The starting design is a 64-residue minibinder that lays two helices against an RNA pyrophosphohydrolase, mostly along a loop and strand near the target's N-terminus. Everything here, structures and binding effects alike, is computed, and none of it has been measured.

Target sequence: MEPELPRDLPLFERRAVRLVVLDATDRVLLFHTRDPDHPVLGTWWELPGGGLDPGETYLEAAVRELREETGIVVAPAQVGAPTWRRRASFRHRQRRHLQDEVVVPVRLPGPGPDVDEAHRLDYEVEDYFGFRWWPVAEVVADRPRCYPGRLPELLPAFLAGEEIDEPFELWS

Starting binder: GFEIDEDLREYIEDAIEYMGDLEEVIDQALRNYRRLGISPEDEERLVAFVREEFARWEAERAAR

In silico complex, binder last:
Amino acid sequence: MEPELPRDLPLFERRAVRLVVLDATDRVLLFHTRDPDHPVLGTWWELPGGGLDPGETYLEAAVRELREETGIVVAPAQVGAPTWRRRASFRHRQRRHLQDEVVVPVRLPGPGPDVDEAHRLDYEVEDYFGFRWWPVAEVVADRPRCYPGRLPELLPAFLAGEEIDEPFELWS
Amino acid sequence: GFEIDEDLREYIEDAIEYMGDLEEVIDQALRNYRRLGISPEDEERLVAFVREEFARWEAERAAR
Repeated sequence: MEPELPRDLPLFERRAVRLVVLDATDRVLLFHTRDPDHPVLGTWWELPGGGLDPGETYLEAAVRELREETGIVVAPAQVGAPTWRRRASFRHRQRRHLQDEVVVPVRLPGPGPDVDEAHRLDYEVEDYFGFRWWPVAEVVADRPRCYPGRLPELLPAFLAGEEIDEPFELWS
Repeated sequence: GFEIDEDLREYIEDAIEYMGDLEEVIDQALRNYRRLGISPEDEERLVAFVREEFARWEAERAAR
């Protein structure tokens, strides 16, 4: 199933969680970003998320990553089931990631808060352009370039609670 | 050529934080740098570097 991966960068293998953070007005949180080491990739919109720490469950990682990246604090009950499973590879700086990912929904009770972008920039991030609470309908209609790449296609099924076992994605 | 440089240091530091286990970090580093064609001598240098970085990480954790 997996293609032979490029051999120009060392692989970094990890498990990760990605978060579909949905506010009460049917908008999803995406980050607008780039990779300065790979300018040919241009820019894209990505889901919040990151790798699991040792011994961490996906639920624990989701709560932690959301707080770290946005300052949003949620109760575990606000995190839904990881019904979207995927395996993907992409370039990131001077390595190639190979990740097993689960995607979880996080439903907020109100309109999406402003995300404090300054906290992200304090950590030597050269590649961050900001965030946007995208109306779900606009993601589906406009199909911005995303990570995961099939987010615009799969988002409605995911939000409806469908199980998604996504084929391997070589995103970059 | 294989060099102990900042890119390798960042890779190993992240692997240590992600895995928290010396033997797992060694296994991941060797598996994934062998794909780049490093020599057996360089594999030994890589392992030695991993052991040094892990010991430093452990000392920093104990001091906190």

On the binder's first helix, Y11, D14 and A15 gather around target F12, and Y18 lies farther along, against target R14 and L52. D7 and E10 reach target Q94 and R95. On the second helix, Q28, R31 and N32 meet target E13, while Y33, R35 and L36 cover the loop leading into the strand. This design is the first reference, and each step is built on, and compared with, the best design so far.

The first step pairs Y18A with Q28L, and the variant is predicted to bind far more weakly. Binder Y18 packs against target R14 and L52 and hydrogen-bonds to the backbone of R15, while binder Q28 bonds to the backbone of target E13. Neither alanine nor leucine has a side chain that can make such bonds. The variant has no reliable pose, and the blame cannot be divided between the changes.

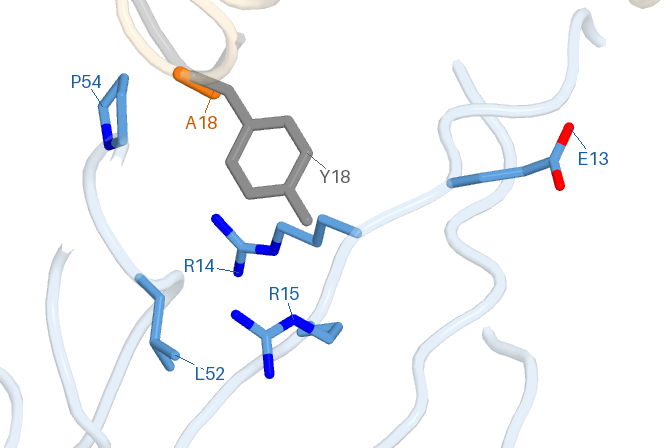
Y18A near target E13, R14, R15, L52 and P54, with the old side chain gray, the new one orange and target residues blue. Dashes in these pictures mark polar contacts in a single prediction; a bond that most other predictions lack is treated as absent in the text.

With D7G and Y33W, predicted affinity falls steeply and no dependable placement emerges. In the reference, binder D7 rests on target Q94 and Y33 on target P10. Glycine gives up the side chain and tends to loosen a helix, and tryptophan may be too large for the space by the proline. Either could be responsible.

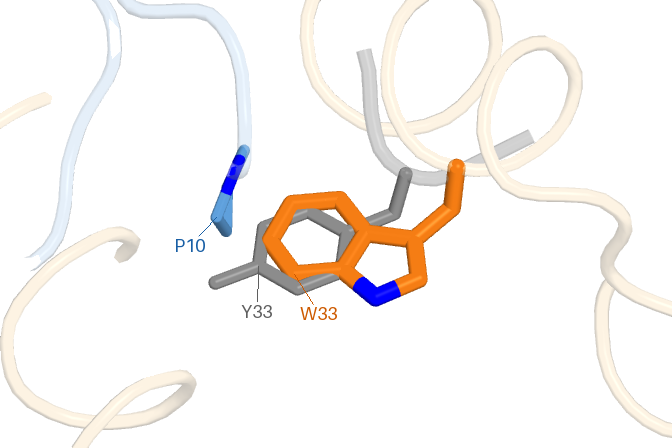
Y33W beside target P10.

D14W together with R35E scores far below the reference. Binder D14 packs on target F12 and forms a salt bridge with R95, which tryptophan cannot do. Glutamate at 35 might seem a good partner for nearby target R7, but it cannot donate the hydrogen bonds that arginine makes to the backbone of target L5 and P6. The model is unsure where this variant sits, so these explanations are inferences.

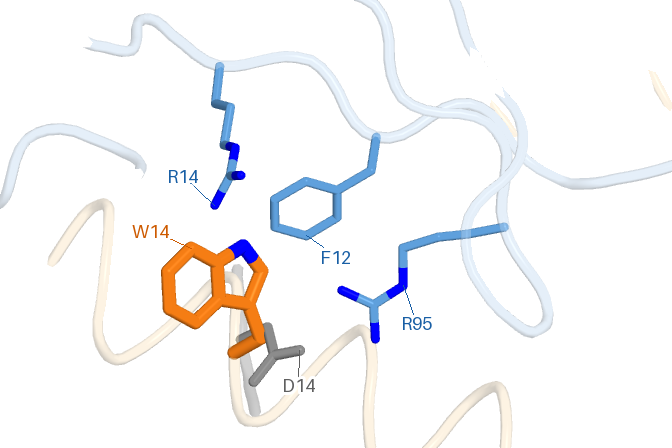
D14W with target F12, R14 and R95.

Next come R31N and L36W, a combination computed to be strongly unfavorable. Asparagine is short and neutral, so it cannot keep binder R31's salt bridge to target E13. Tryptophan puts a broad ring where binder L36 fits against target L9 and P10. No trustworthy complex results, and lost charge cannot be separated from possible crowding.

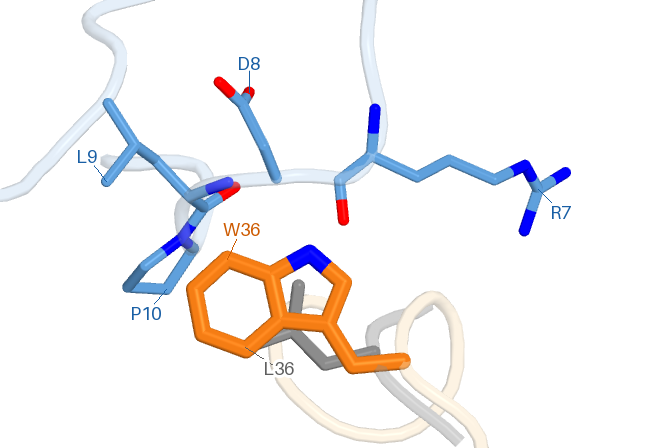
L36W along target R7, D8, L9 and P10.

Combining D7T and M19V gives a large drop in predicted affinity, again without a settled pose. The original contacts are modest, with binder D7 on target Q94 and M19 just grazing target P54, and they hardly explain so large an effect. Both replacements are beta-branched, which may sit poorly in the first helix.

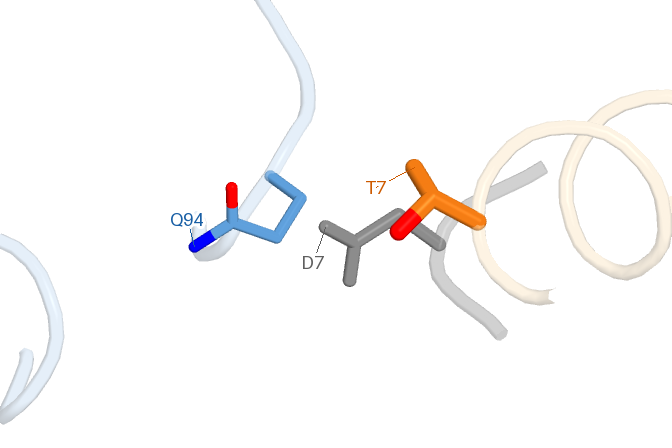
D7T next to target Q94.

Y11L on its own is predicted to bind much more weakly. The binder's tyrosine spreads over target P10, L11 and F12 and hydrogen-bonds to the backbone of target L11. Leucine is hydrophobic but has neither the flat ring nor the hydroxyl. This single change is enough to leave the binder's position uncertain, which suggests that the tyrosine anchors it.

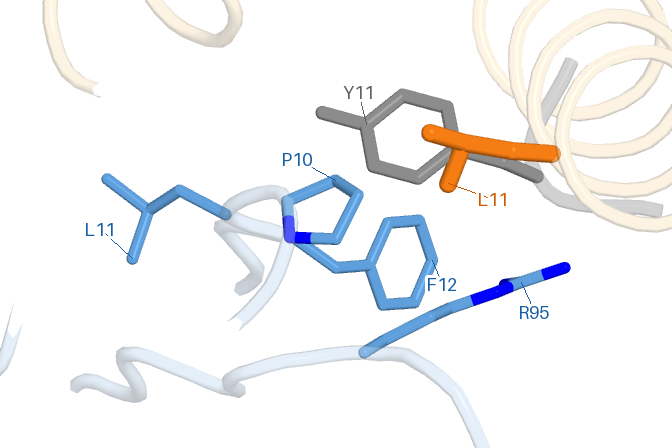
Y11L with target P10, L11, F12 and R95.

When Y11D is joined by Y18F, the design scores well below the reference, by a wide margin. Aspartate brings a short, charged side chain to the largely nonpolar patch at target P10 and F12. Phenylalanine keeps the ring at binder position 18 but cannot bond to the backbone of target R15. There is no reliable pose, and the cost of Y18F itself remains unknown.

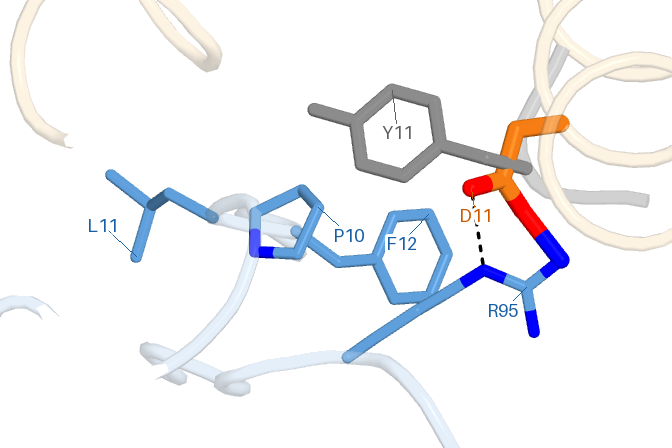
Y11D with target P10, L11, F12 and R95.

N32S, made alone, is predicted to bind more tightly. Like the asparagine, the binder's serine packs on target L11 and hydrogen-bonds to its backbone. The bond to target E13 goes, and binder R35 gains packing against target R7. A smaller polar residue may let the second helix settle more comfortably, and the lost bond appears dispensable. N32S is carried forward in the new reference.

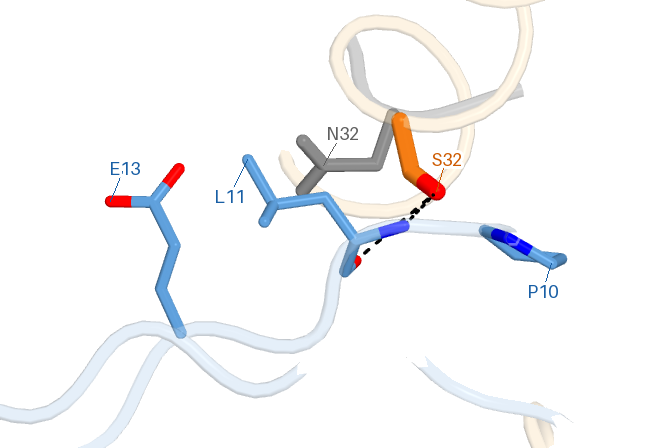
N32S among target P10, L11 and E13.

On that background, Y11L plus A15L is computed to be highly unfavorable. Both binder leucines touch target F12, and the one at 11 keeps a contact with target R95, but the tyrosine's hold on target P10 and L11 is gone. Binder Y18 also loses target R14, R15 and L52, as though that end of the helix has lifted. A new bond from binder R35 to the backbone of target L9 does not make up for it.

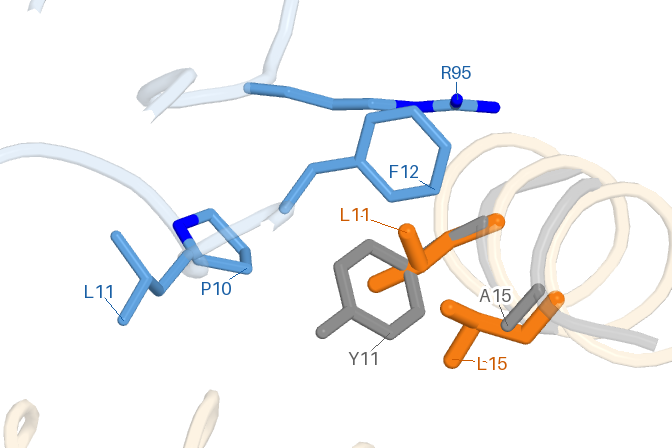
Y11L and A15L around target P10, L11, F12 and R95.

Applying only Y11L to the same reference makes predicted affinity fall, though less severely. The leucine again reaches target F12 and R95 while giving up the tyrosine's contacts with target P10 and L11. Binder S32 picks up packing on P10 and a backbone-to-backbone bond with target L11, but binder A15 comes away from F12. The interface seems to adjust without replacing what the tyrosine supplies.

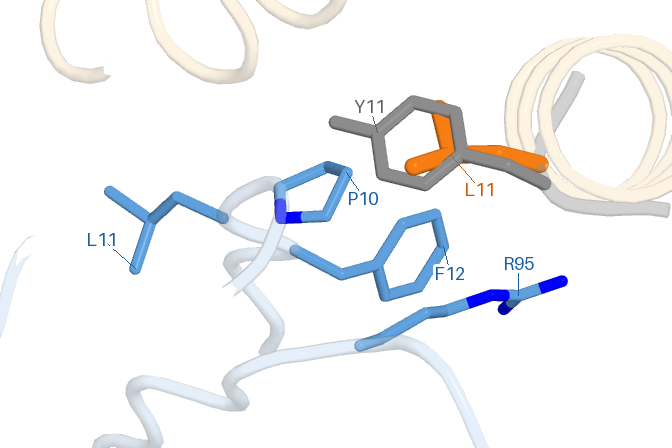
Y11L facing target P10, L11, F12 and R95.

A15L by itself also scores below the reference. Leucine packs on target F12 just as the binder's alanine does, so the contacts do not explain the decline. Perhaps the helix lies too close to that ring for a larger side chain. Each of these leucines is therefore costly in the predictions, and the two together more so.

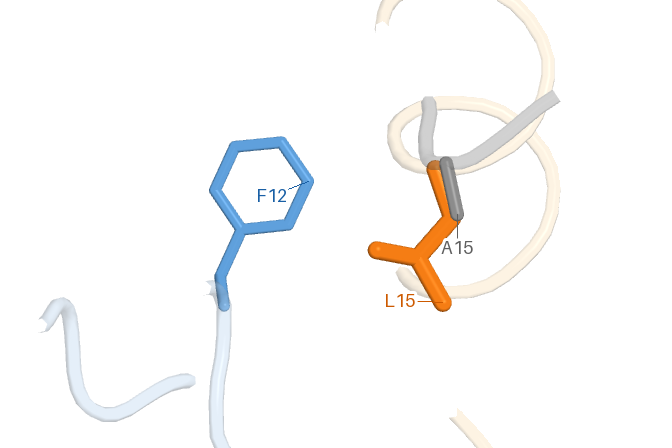
A15L against target F12.

The variant with D7N and A15L is predicted to bind more weakly. The changed residues keep their target partners, Q94 and F12 respectively, but their neighbors shift. Binder Y11 loses its packing on target L11, Y18 leaves target L52, and Q28 moves its hydrogen bond from the backbone of target E13 to that of L11. Since A15L is unfavorable alone, this says little about D7N.

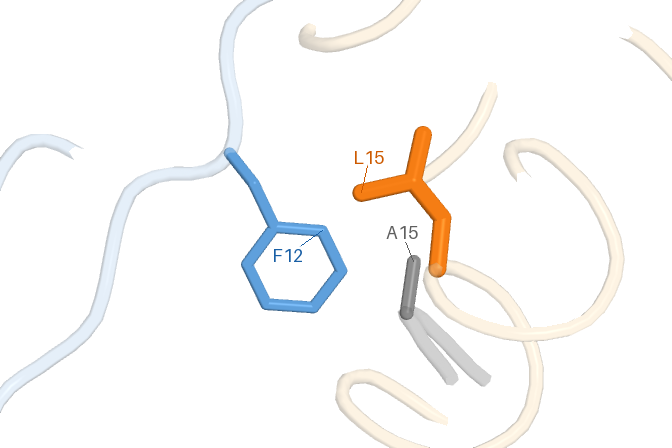
A15L and the neighboring target F12.

For Y11L with V25T, predicted affinity falls. Binder position 25 makes no lasting target contact as either residue. The leucine at 11 touches target P10, F12 and R95 but misses target L11, and binder A15 again loses F12. Binder S32 and R35 gain bonds to the backbone of target L11 and L9, respectively. The result resembles Y11L alone, with no clear role for V25T.

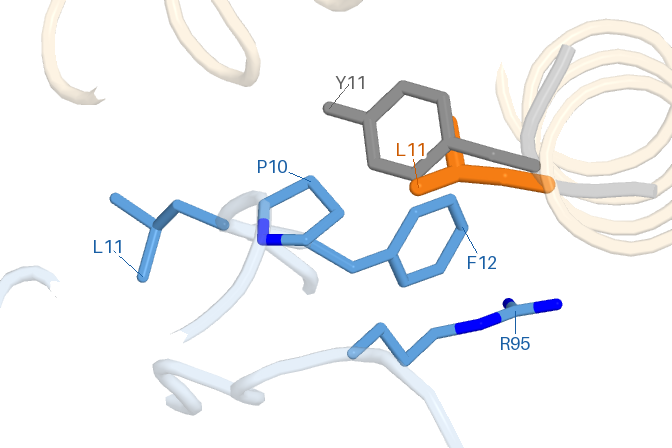
Y11L among target P10, L11, F12 and R95.

D7N paired with M19E scores above the reference. The contacts offer no explanation, since binder N7 still packs on target Q94 and E19, like the methionine, only brushes target P54. Glutamate may suit an exposed position not far from the target's arginines, but that is conjecture, and neither change is tested alone. Both are carried forward, joining N32S in the reference.

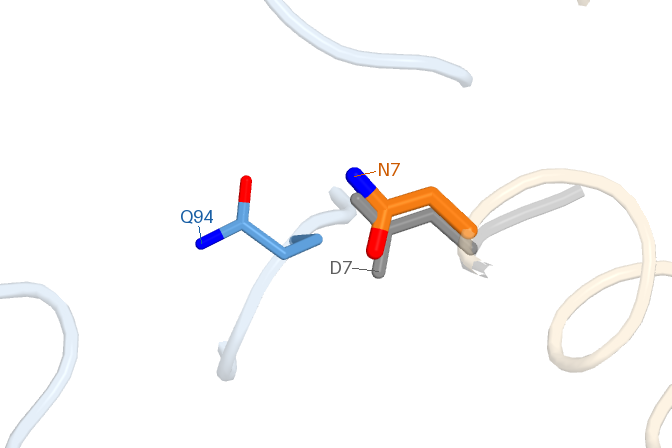
D7N beside target Q94.

Introducing E10Q and S32Y sends predicted affinity sharply down. Binder E10 only skims target R95 in the reference, and the glutamine has no steady partner. The binder adopts a different pose, in which Y32 packs on target L108, P109 and P113 and bonds to the backbone of G110 and P111. A plausible reading is that tyrosine cannot fit where serine sits against target L11, although E10Q may contribute.

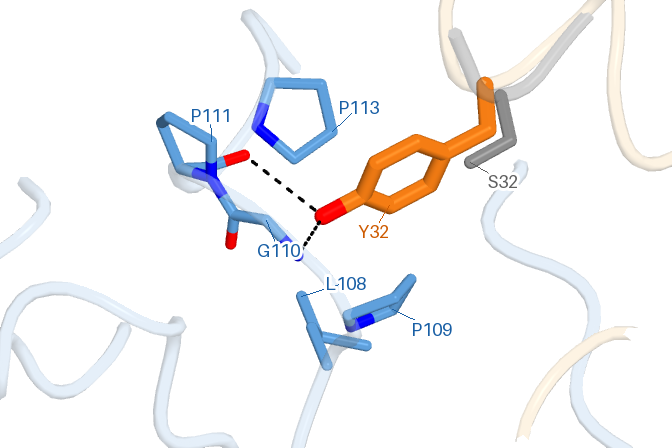
S32Y with target L108, P109, G110, P111 and P113, the earlier binder superimposed on the variant.

Y11L, now in the reference carrying N7, E19 and S32, is computed to be very unfavorable. The leucine touches target P10 and R95 but loses target L11 and F12, along with the backbone hydrogen bond. Binder A15 also leaves F12, while Q28 moves onto it. Leucine fails to stand in for the tyrosine on every background tried.

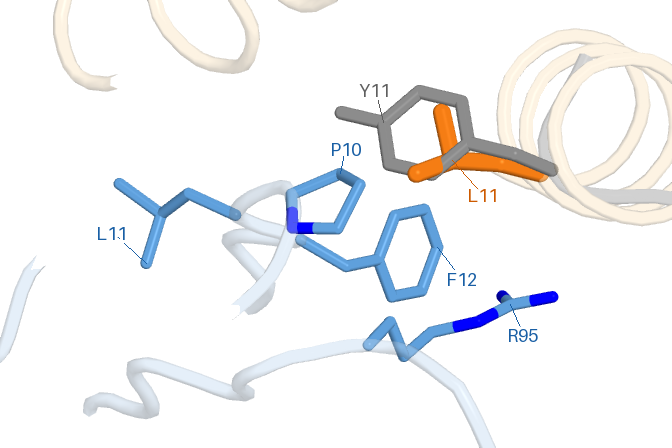
Y11L set against target P10, L11, F12 and R95.

With R35N, the binder is predicted to bind far more weakly. Asparagine retains a backbone hydrogen bond with target R7 and removes the positive charge close to it. However, it loses the arginine's bonds to the backbone of target L5 and P6 and its packing on target L11. Reach and hydrogen bonding appear to matter more here than relief from charge repulsion.

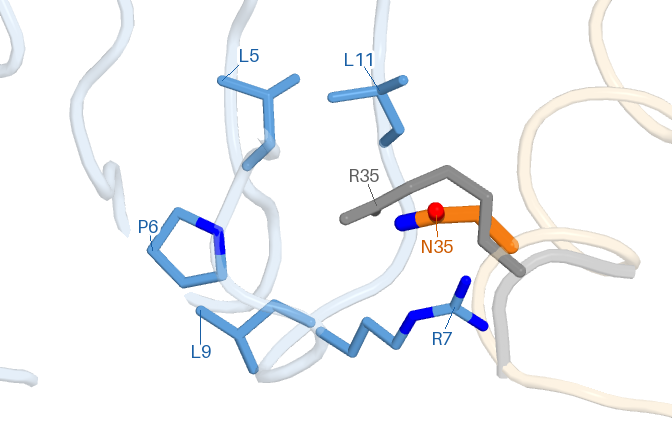
R35N near target L5, P6, R7, L9 and L11.

The best design overall carries D7N, M19E and N32S. It scores far above the starting design, and its interface is predicted with confidence.

Final binder: GFEIDENLREYIEDAIEYEGDLEEVIDQALRSYRRLGISPEDEERLVAFVREEFARWEAERAAR

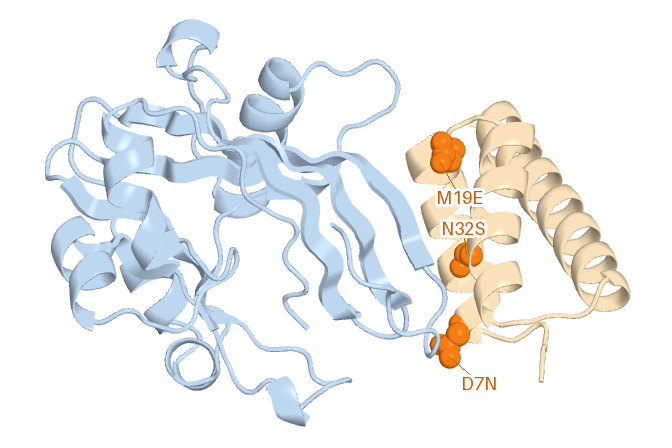
The final complex, with the target pale blue, the binder pale orange and the side chains that differ from the start as orange spheres.

For this target, the predictions favor a binder that covers the nonpolar surface of P10, L11 and F12 while hydrogen-bonding to the exposed backbone around it. The clearest preferences on the binder are tyrosine at 11, supplying both a ring and a hydroxyl, and arginine at 35, long enough to reach the target's N-terminal loop. Close to the target's strand, small residues do best: alanine at binder position 15 and serine at 32.

The modelled interface also rests on binder D14 and R31, which pair with target R95 and E13, on Y18 and Q28, which bond to the target's backbone, and on Y33 and L36, which pack against target P10. These are changed only in pairs, so their individual worth is less certain, as is that of N7 and E19 at the edge. The predictions argue against leucine at binder position 11 or 15 and against shortening R35. More tentatively, they discourage a bulky ring at 32 and trading polar partners for nonpolar side chains.